# Side chains at a minibinder interface with sigma-24

An arginine stands out among the leucines, isoleucines and phenylalanines of a largely helical site on the RNA polymerase sigma-24 subunit (ECF subfamily) from Flavobacteriaceae. The design that faces this site is a 66-residue minibinder with three helices.

Target sequence: MTEIEAVVAMKGGDQMAFKYLFNLFYDRLVAYITTYTHDKIESEEIVQQAFISFWENKSKLDETKSPKSYLYAIVYNKFINSIKKSKKQNELLNQIWERALANRIEEDTDALQLRIQKMQQVIEALPPKCKEIIVMNKIQGIKYKDIADQLGISVKTVESQMRIAFTKIREAFKENDPLLFLLFK

Starting binder sequence: SRERRKAELAAIARRVFERFGNPREGLESALAQIDAFYEAARGLSLDEFERKLSASLSVYNLFFPN

Co-folded model of the target and the binder:
């Protein structure tokens, strides 16, 4: 049974296909998240909850793709949610993470995770106005004019805040990721 | 030559941005910075540049799909 065949069967309610994927990924996911928790018992609880979410949301899975990146994303998001208090902010960032990773990112998992964690930290550390505006425009797709109208500010102010946000993001990646650094102009 | 290599890097950037579906503004901004890309790609083969740019764009699109 391939991973993709198991996803198709699992979407149809096949518990044996779910068990197959569980056995295939469980130990790797525990090892992965233990690099963050430093507590195997906590890690196993997180992975178990991740598989519960995976089963409950099986109707939403893309059956044309391997579930590996999606499972890693669920586990990481469960860990992040366990240490963060802002439910609304966490939900928005988690949705972005889950959506993008479900589209298959075929890079070194450790290097990819570090870059994603750094980006999340940088966005969280932005001045409140900068963060609000970049989230509205780049994540929610709201155009500058509508942002200005909703916030009661000028379009020039929206442009200025976006420039500040991008400058701070660029500076965070300047030394370690010069090509990503250049994408934020 | 410097100008030839810039043209090659620009061609790769166009191909990568088209493949990943990035907004046109991102490609235009990157091409306006071709001198900076030339310096950032110093010592890289064209294949290494393409791989690293693709990886960076993947992370960018993860956070900024719009």

Each variant is made from the baseline, the best design up to that point, and compared with it. All structures and outcomes here are computed, not measured.

## Helix 3 beside target Glu107 and Arg115

The first variant carries Ala55Leu in binder helix 3, where alanine only grazes target Glu107 and Arg115. The substitution is computed to be favorable and enters the baseline. Leucine packs against target Leu112 and Arg115, although binder Ser56 loses its hydrogen bond to that arginine. The larger nonpolar side chain probably fills space that a methyl group leaves open.

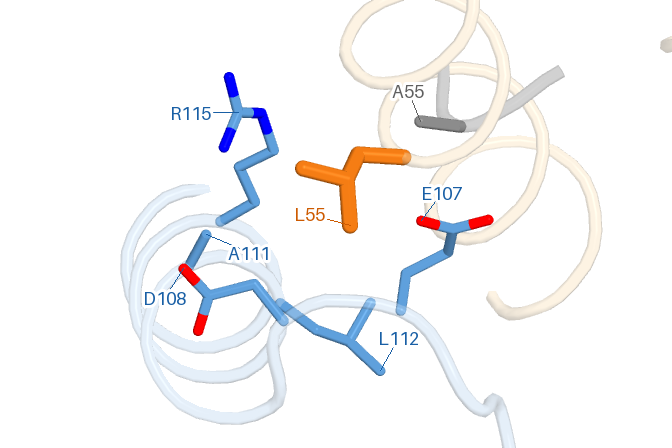
Ala55Leu is shown near target Glu107, Leu112 and Arg115, with the old side chain gray, the new one orange and target residues blue. Throughout, dashed lines are the polar contacts of just the one model drawn; the text goes by what most predictions agree on, which may be fewer bonds.

Ser54Arg changes the adjacent binder residue, which has no consistent contact with the target. The predicted effect is neutral, and serine stays. The arginine brushes target Glu107 without forming a salt bridge, while binder Asn66 loses hydrogen bonds to the backbone of target Lys138 and Ile139. Merely bringing opposite charges near each other seems insufficient.

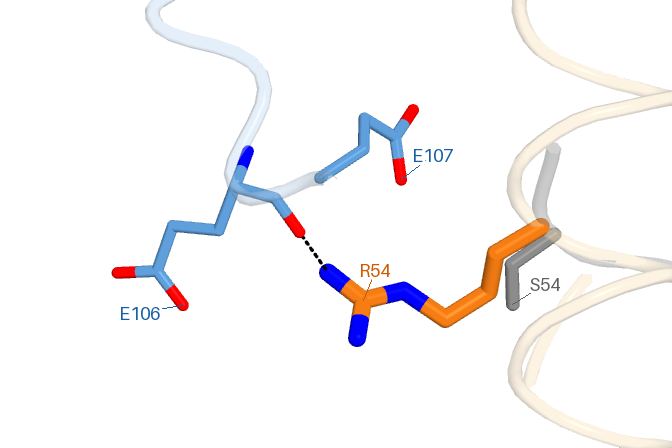
Ser54Arg is shown with target Glu106 and Glu107.

## The nonpolar face of helix 3

Arg19His and Phe63Ile come together. Binder Arg19, in helix 1, has no settled target partner, whereas Phe63 lies against target Ile96, Ile116, Met119, Gln120 and Ile123. The variant is a poorer predicted binder and is set aside. It cannot be placed reliably on the target, so its contacts are unknown. Isoleucine may fill this pocket less well than a phenyl ring, but the two substitutions cannot be judged separately.

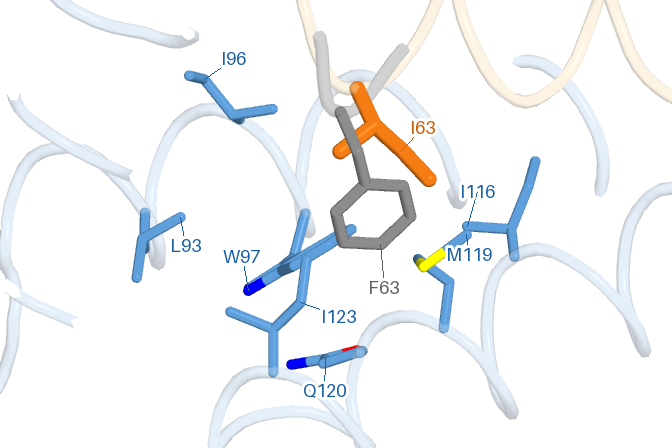
Phe63Ile is shown among target Ile96, Ile116, Met119, Gln120 and Ile123.

Phe63Gln alone replaces the same ring in the same pocket. The predicted effect is strongly negative, and phenylalanine remains. No dependable bound arrangement emerges. A likely reason is that burying an amide among mostly nonpolar residues costs it hydrogen bonds to water and offers little in return.

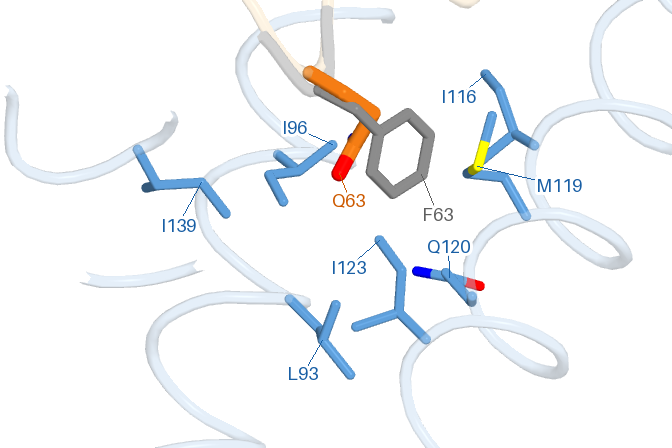
Phe63Gln is laid onto the baseline pose, near target Ile96, Ile116, Met119 and Ile123.

Leu53Phe and Leu57Phe enlarge two binder residues a helical turn apart. The first leucine lightly touches target Leu179, and the second rests on target Leu183. The pair is computed to be highly unfavorable and is dropped. The model finds no trustworthy placement. Rigid rings may crowd the interface or the binder's own core, and either could be responsible.

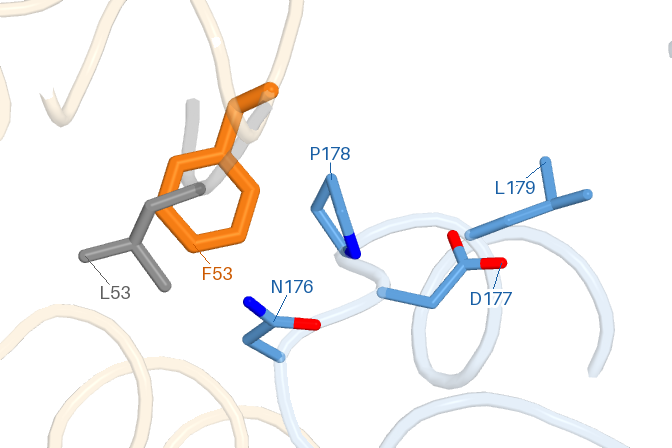
Leu53Phe is shown beside target Asp177, Pro178 and Leu179.

Tyr60Pro replaces a binder ring that lies on target Leu183 and Phe184. This variant is a far poorer predicted binder, so tyrosine stays. Its position on the target is uncertain. Proline lacks both the aromatic surface and a backbone amide hydrogen, so it probably disturbs helix 3 as well as removing packing.

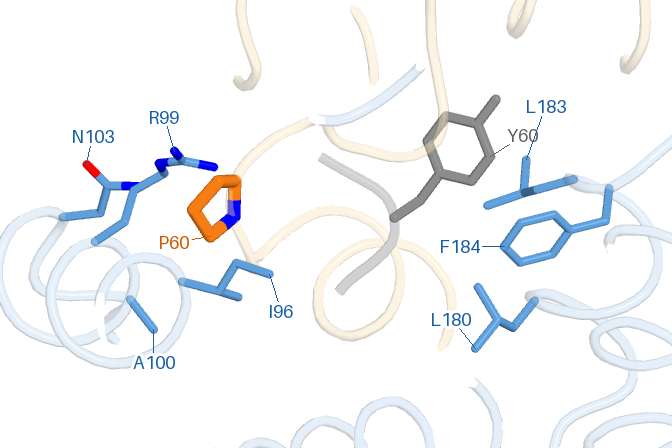
Tyr60Pro is superimposed on the baseline pose, with target Leu180, Leu183 and Phe184.

## Around target Leu183, Arg115 and Met119

Gly26His in binder helix 2 is paired with Lys52Glu in helix 3. The glycine has no regular target contact, and the lysine just reaches target Leu179. The predicted effect is strongly positive, and both substitutions join the baseline.

Binder His26 hydrogen-bonds to the backbone of target Leu183, and binder Glu52 forms a salt bridge with target Arg115. Elsewhere in the binder, Tyr60 gains packing against target Leu180, Gln33 leaves target Lys185, and Asn66 loses its bonds to the target backbone. The new polar pairings plausibly explain the gain, with an acid replacing a like charge near the arginine, but this variant does not reveal the share of each.

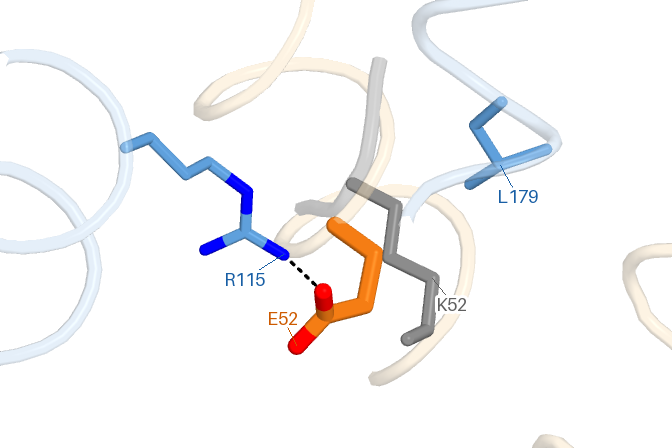
Lys52Glu is shown with target Arg115 and Leu179.

Phe63Trp enlarges the binder ring that now contacts target Ile96, Ile116, Met119 and Ile123. It is computed to be unfavorable and is not kept. Tryptophan reaches target Gln120 and Ile139 but gives up Ile116. The binder also loses the His26 hydrogen bond and the contact of Tyr60 with target Leu180. Taken with the isoleucine and glutamine variants, this suggests a pocket suited to phenylalanine in both shape and polarity.

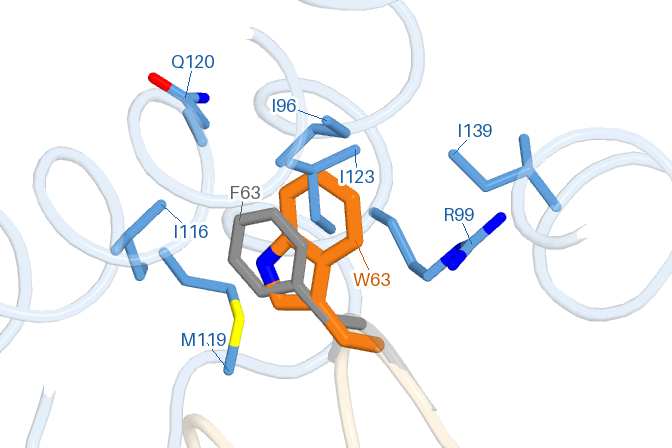
Phe63Trp is shown among target Ile96, Ile116, Met119, Ile123 and Ile139.

His26Val exchanges the binder side chain that bonds to the backbone of target Leu183. The predicted effect is negative, so histidine is retained. Valine only skims that leucine, and binder Tyr60 parts from target Leu180, although binder Ser56 and Asn66 gain bonds to the target backbone. Because a valine side chain cannot hydrogen-bond, this single substitution supports a role for the histidine's polar contact.

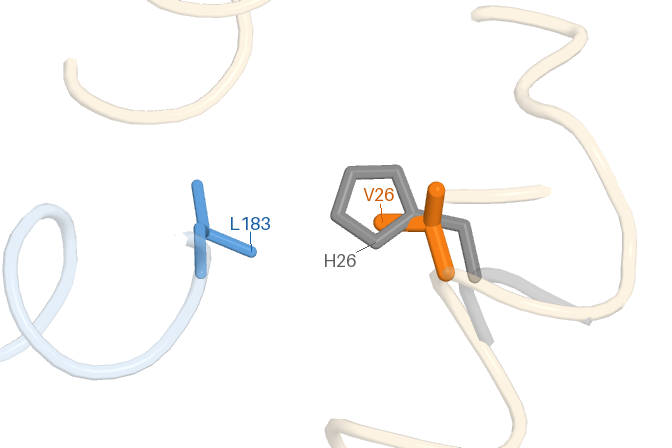
His26Val is shown beside target Leu183, with the old binder laid onto the new pose.

Val59Phe alters a helix 3 residue that sits against target Arg115 and Met119. The result is a poorer predicted binder, and valine stays. The ring keeps those partners and adds target Leu112, Ile116, Phe173 and Leu180. However, binder Leu55 loses its packing with target Leu112 and Arg115, and binder His26 loses its hydrogen bond. The bulkier residue appears to make its contacts at the expense of others.

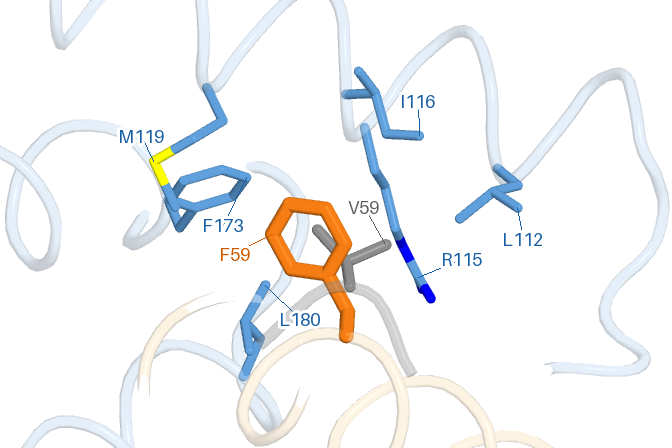
Val59Phe is shown with target Leu112, Arg115, Ile116, Met119, Phe173 and Leu180.

## Helices 2 and 3 across the site

Ala36Gly accompanies Leu55Met. Binder Ala36 meets target Leu182, while binder Leu55 covers target Ala111, Leu112 and Arg115. The combination is computed to be unfavorable, and neither substitution is kept. Glycine scarcely reaches Leu182, whereas methionine holds the leucine's partners and adds target Asp108. Among other shifts, binder Leu62 loses its packing and backbone hydrogen bond with target Arg99. Glycine may loosen helix 2, and flexible methionine may cost more to hold still, but their effects are not separated.

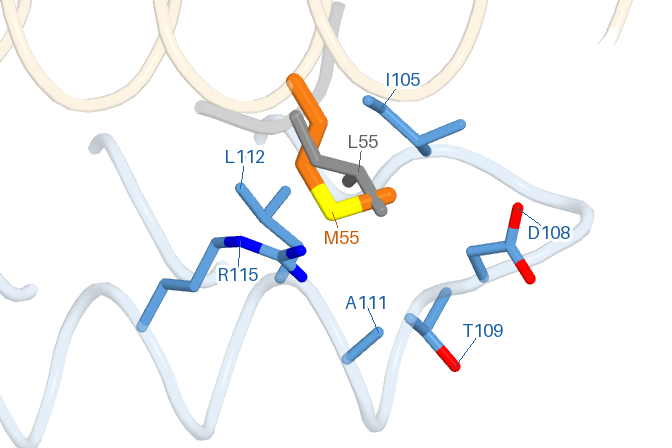
Leu55Met is shown near target Asp108, Ala111, Leu112 and Arg115.

Phe37Trp is combined with Tyr60Pro. Binder Phe37 lies against target Leu179 and Leu182, and binder Tyr60 against target Leu180, Leu183 and Phe184. The predicted effect is strongly negative, leaving the baseline unchanged. No reliable complex is obtained. Proline alone has a similarly large effect in an earlier baseline and could account for this result, so little can be concluded about tryptophan.

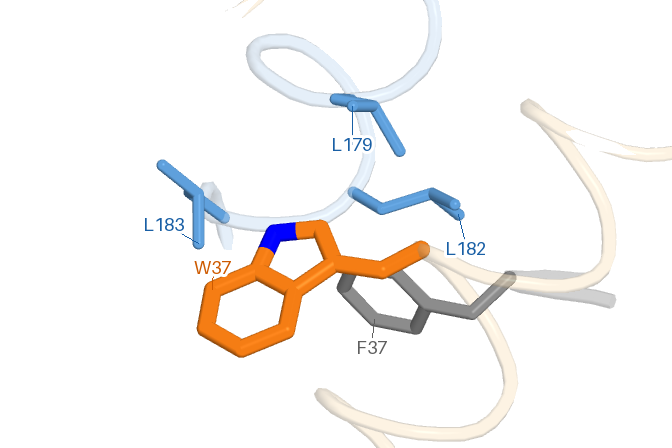
Phe37Trp is laid onto the baseline pose beside target Leu179, Leu182 and Leu183.

Glu52Tyr and Leu62Val both alter helix 3. The glutamate pairs with target Arg115, and the leucine nestles among target Ile96, Arg99, Ala100, Ile105 and Ile116, with a backbone hydrogen bond to Arg99. The variant is a much poorer predicted binder and is discarded. Tyrosine rests on target Leu179 with no salt bridge, and valine retains only target Ile116. The binder shifts, losing hydrogen bonds from its His26 and Ser56. Lost charge pairing and a shorter nonpolar reach may both contribute.

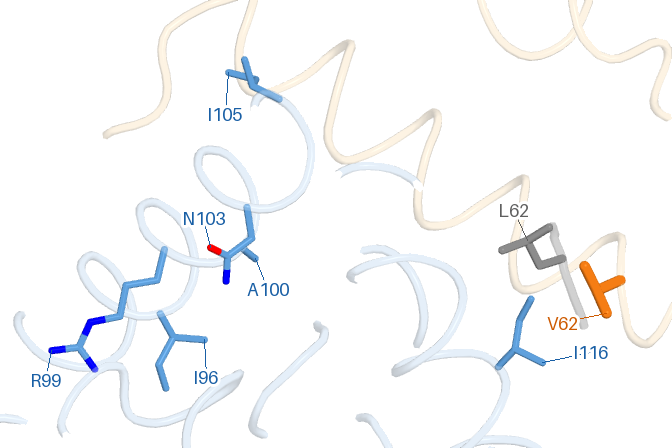
Leu62Val is shown with target Ile96, Arg99, Ala100, Ile105 and Ile116.

## The flanks at target Leu183 and Ile105

Phe17Pro changes a residue of binder helix 1 that leans on target Leu183. The substitution is computed to be unfavorable, and phenylalanine stays. Proline makes no lasting target contact, binder His26 loses its hydrogen bond, and binder Tyr60 leaves target Leu180. Removing the ring, distorting the helix or both may unsettle this side of the interface.

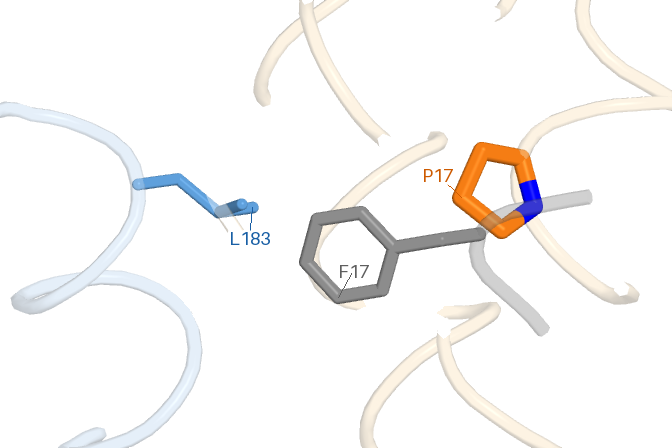
Phe17Pro is shown next to target Leu183.

Ser58Ala removes a hydroxyl from a helix 3 residue in marginal contact with target Leu112. The variant is a better predicted binder and becomes the baseline. Alanine packs against target Ile105. In addition, binder Ser54 meets target Glu107, binder Ser56 hydrogen-bonds to target Arg115, and the backbone of binder Pro65 bonds to target Lys138. Alanine probably suits the nonpolar surroundings better, and its greater preference for helices may help.

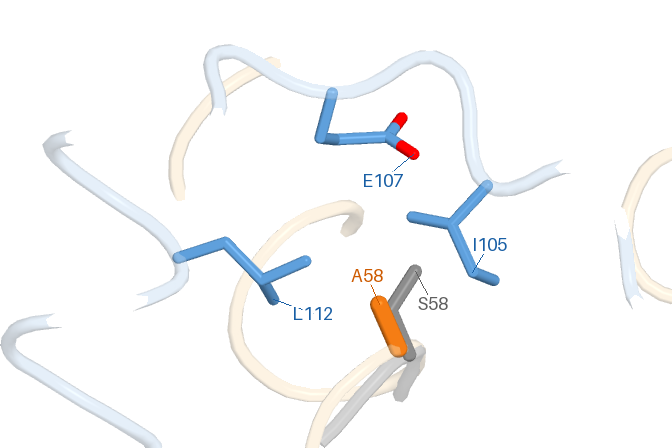
Ser58Ala is shown with target Ile105, Glu107 and Leu112.

## The whole interface

The best design overall carries Gly26His, Lys52Glu, Ala55Leu and Ser58Ala. It is a far better predicted binder than the start, and its interface is modelled with confidence.

Final binder sequence: SRERRKAELAAIARRVFERFGNPREHLESALAQIDAFYEAARGLSLDEFERELSLSLAVYNLFFPN

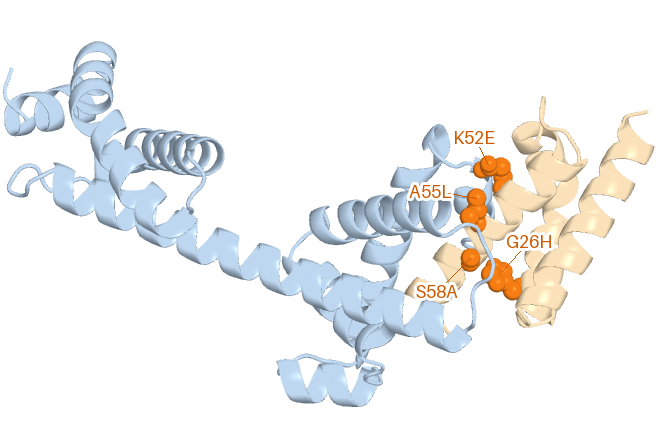
The final complex is shown with the target pale blue, the binder pale orange and the side chains that differ from the start as orange spheres.

The predictions favor a binder whose third helix presents a closely fitted nonpolar face. On it, Phe63 occupies the pocket around target Ile116 and Met119, Leu62 reaches target Ile96 and Ala100, and Tyr60 covers target Leu183 and Phe184. Leucine at binder position 55, alanine at 58 and valine at 59 complete this face, while binder Phe17, Ala36, Phe37 and Leu57 meet the leucines near the target's C terminus. The favored polar groups are an acid at binder position 52, facing target Arg115, and a hydrogen-bonding histidine at 26, facing the backbone of target Leu183.

The predictions disfavor proline at binder positions 17 and 60, a polar side chain at 63, and larger aromatic replacements at 59 or 63. Paired substitutions also argue, less specifically, against rings at 53 and 57 and against trimming 36 or 62. On this target, a side chain that fits while preserving the surrounding contacts is expected to serve better than one that simply touches more.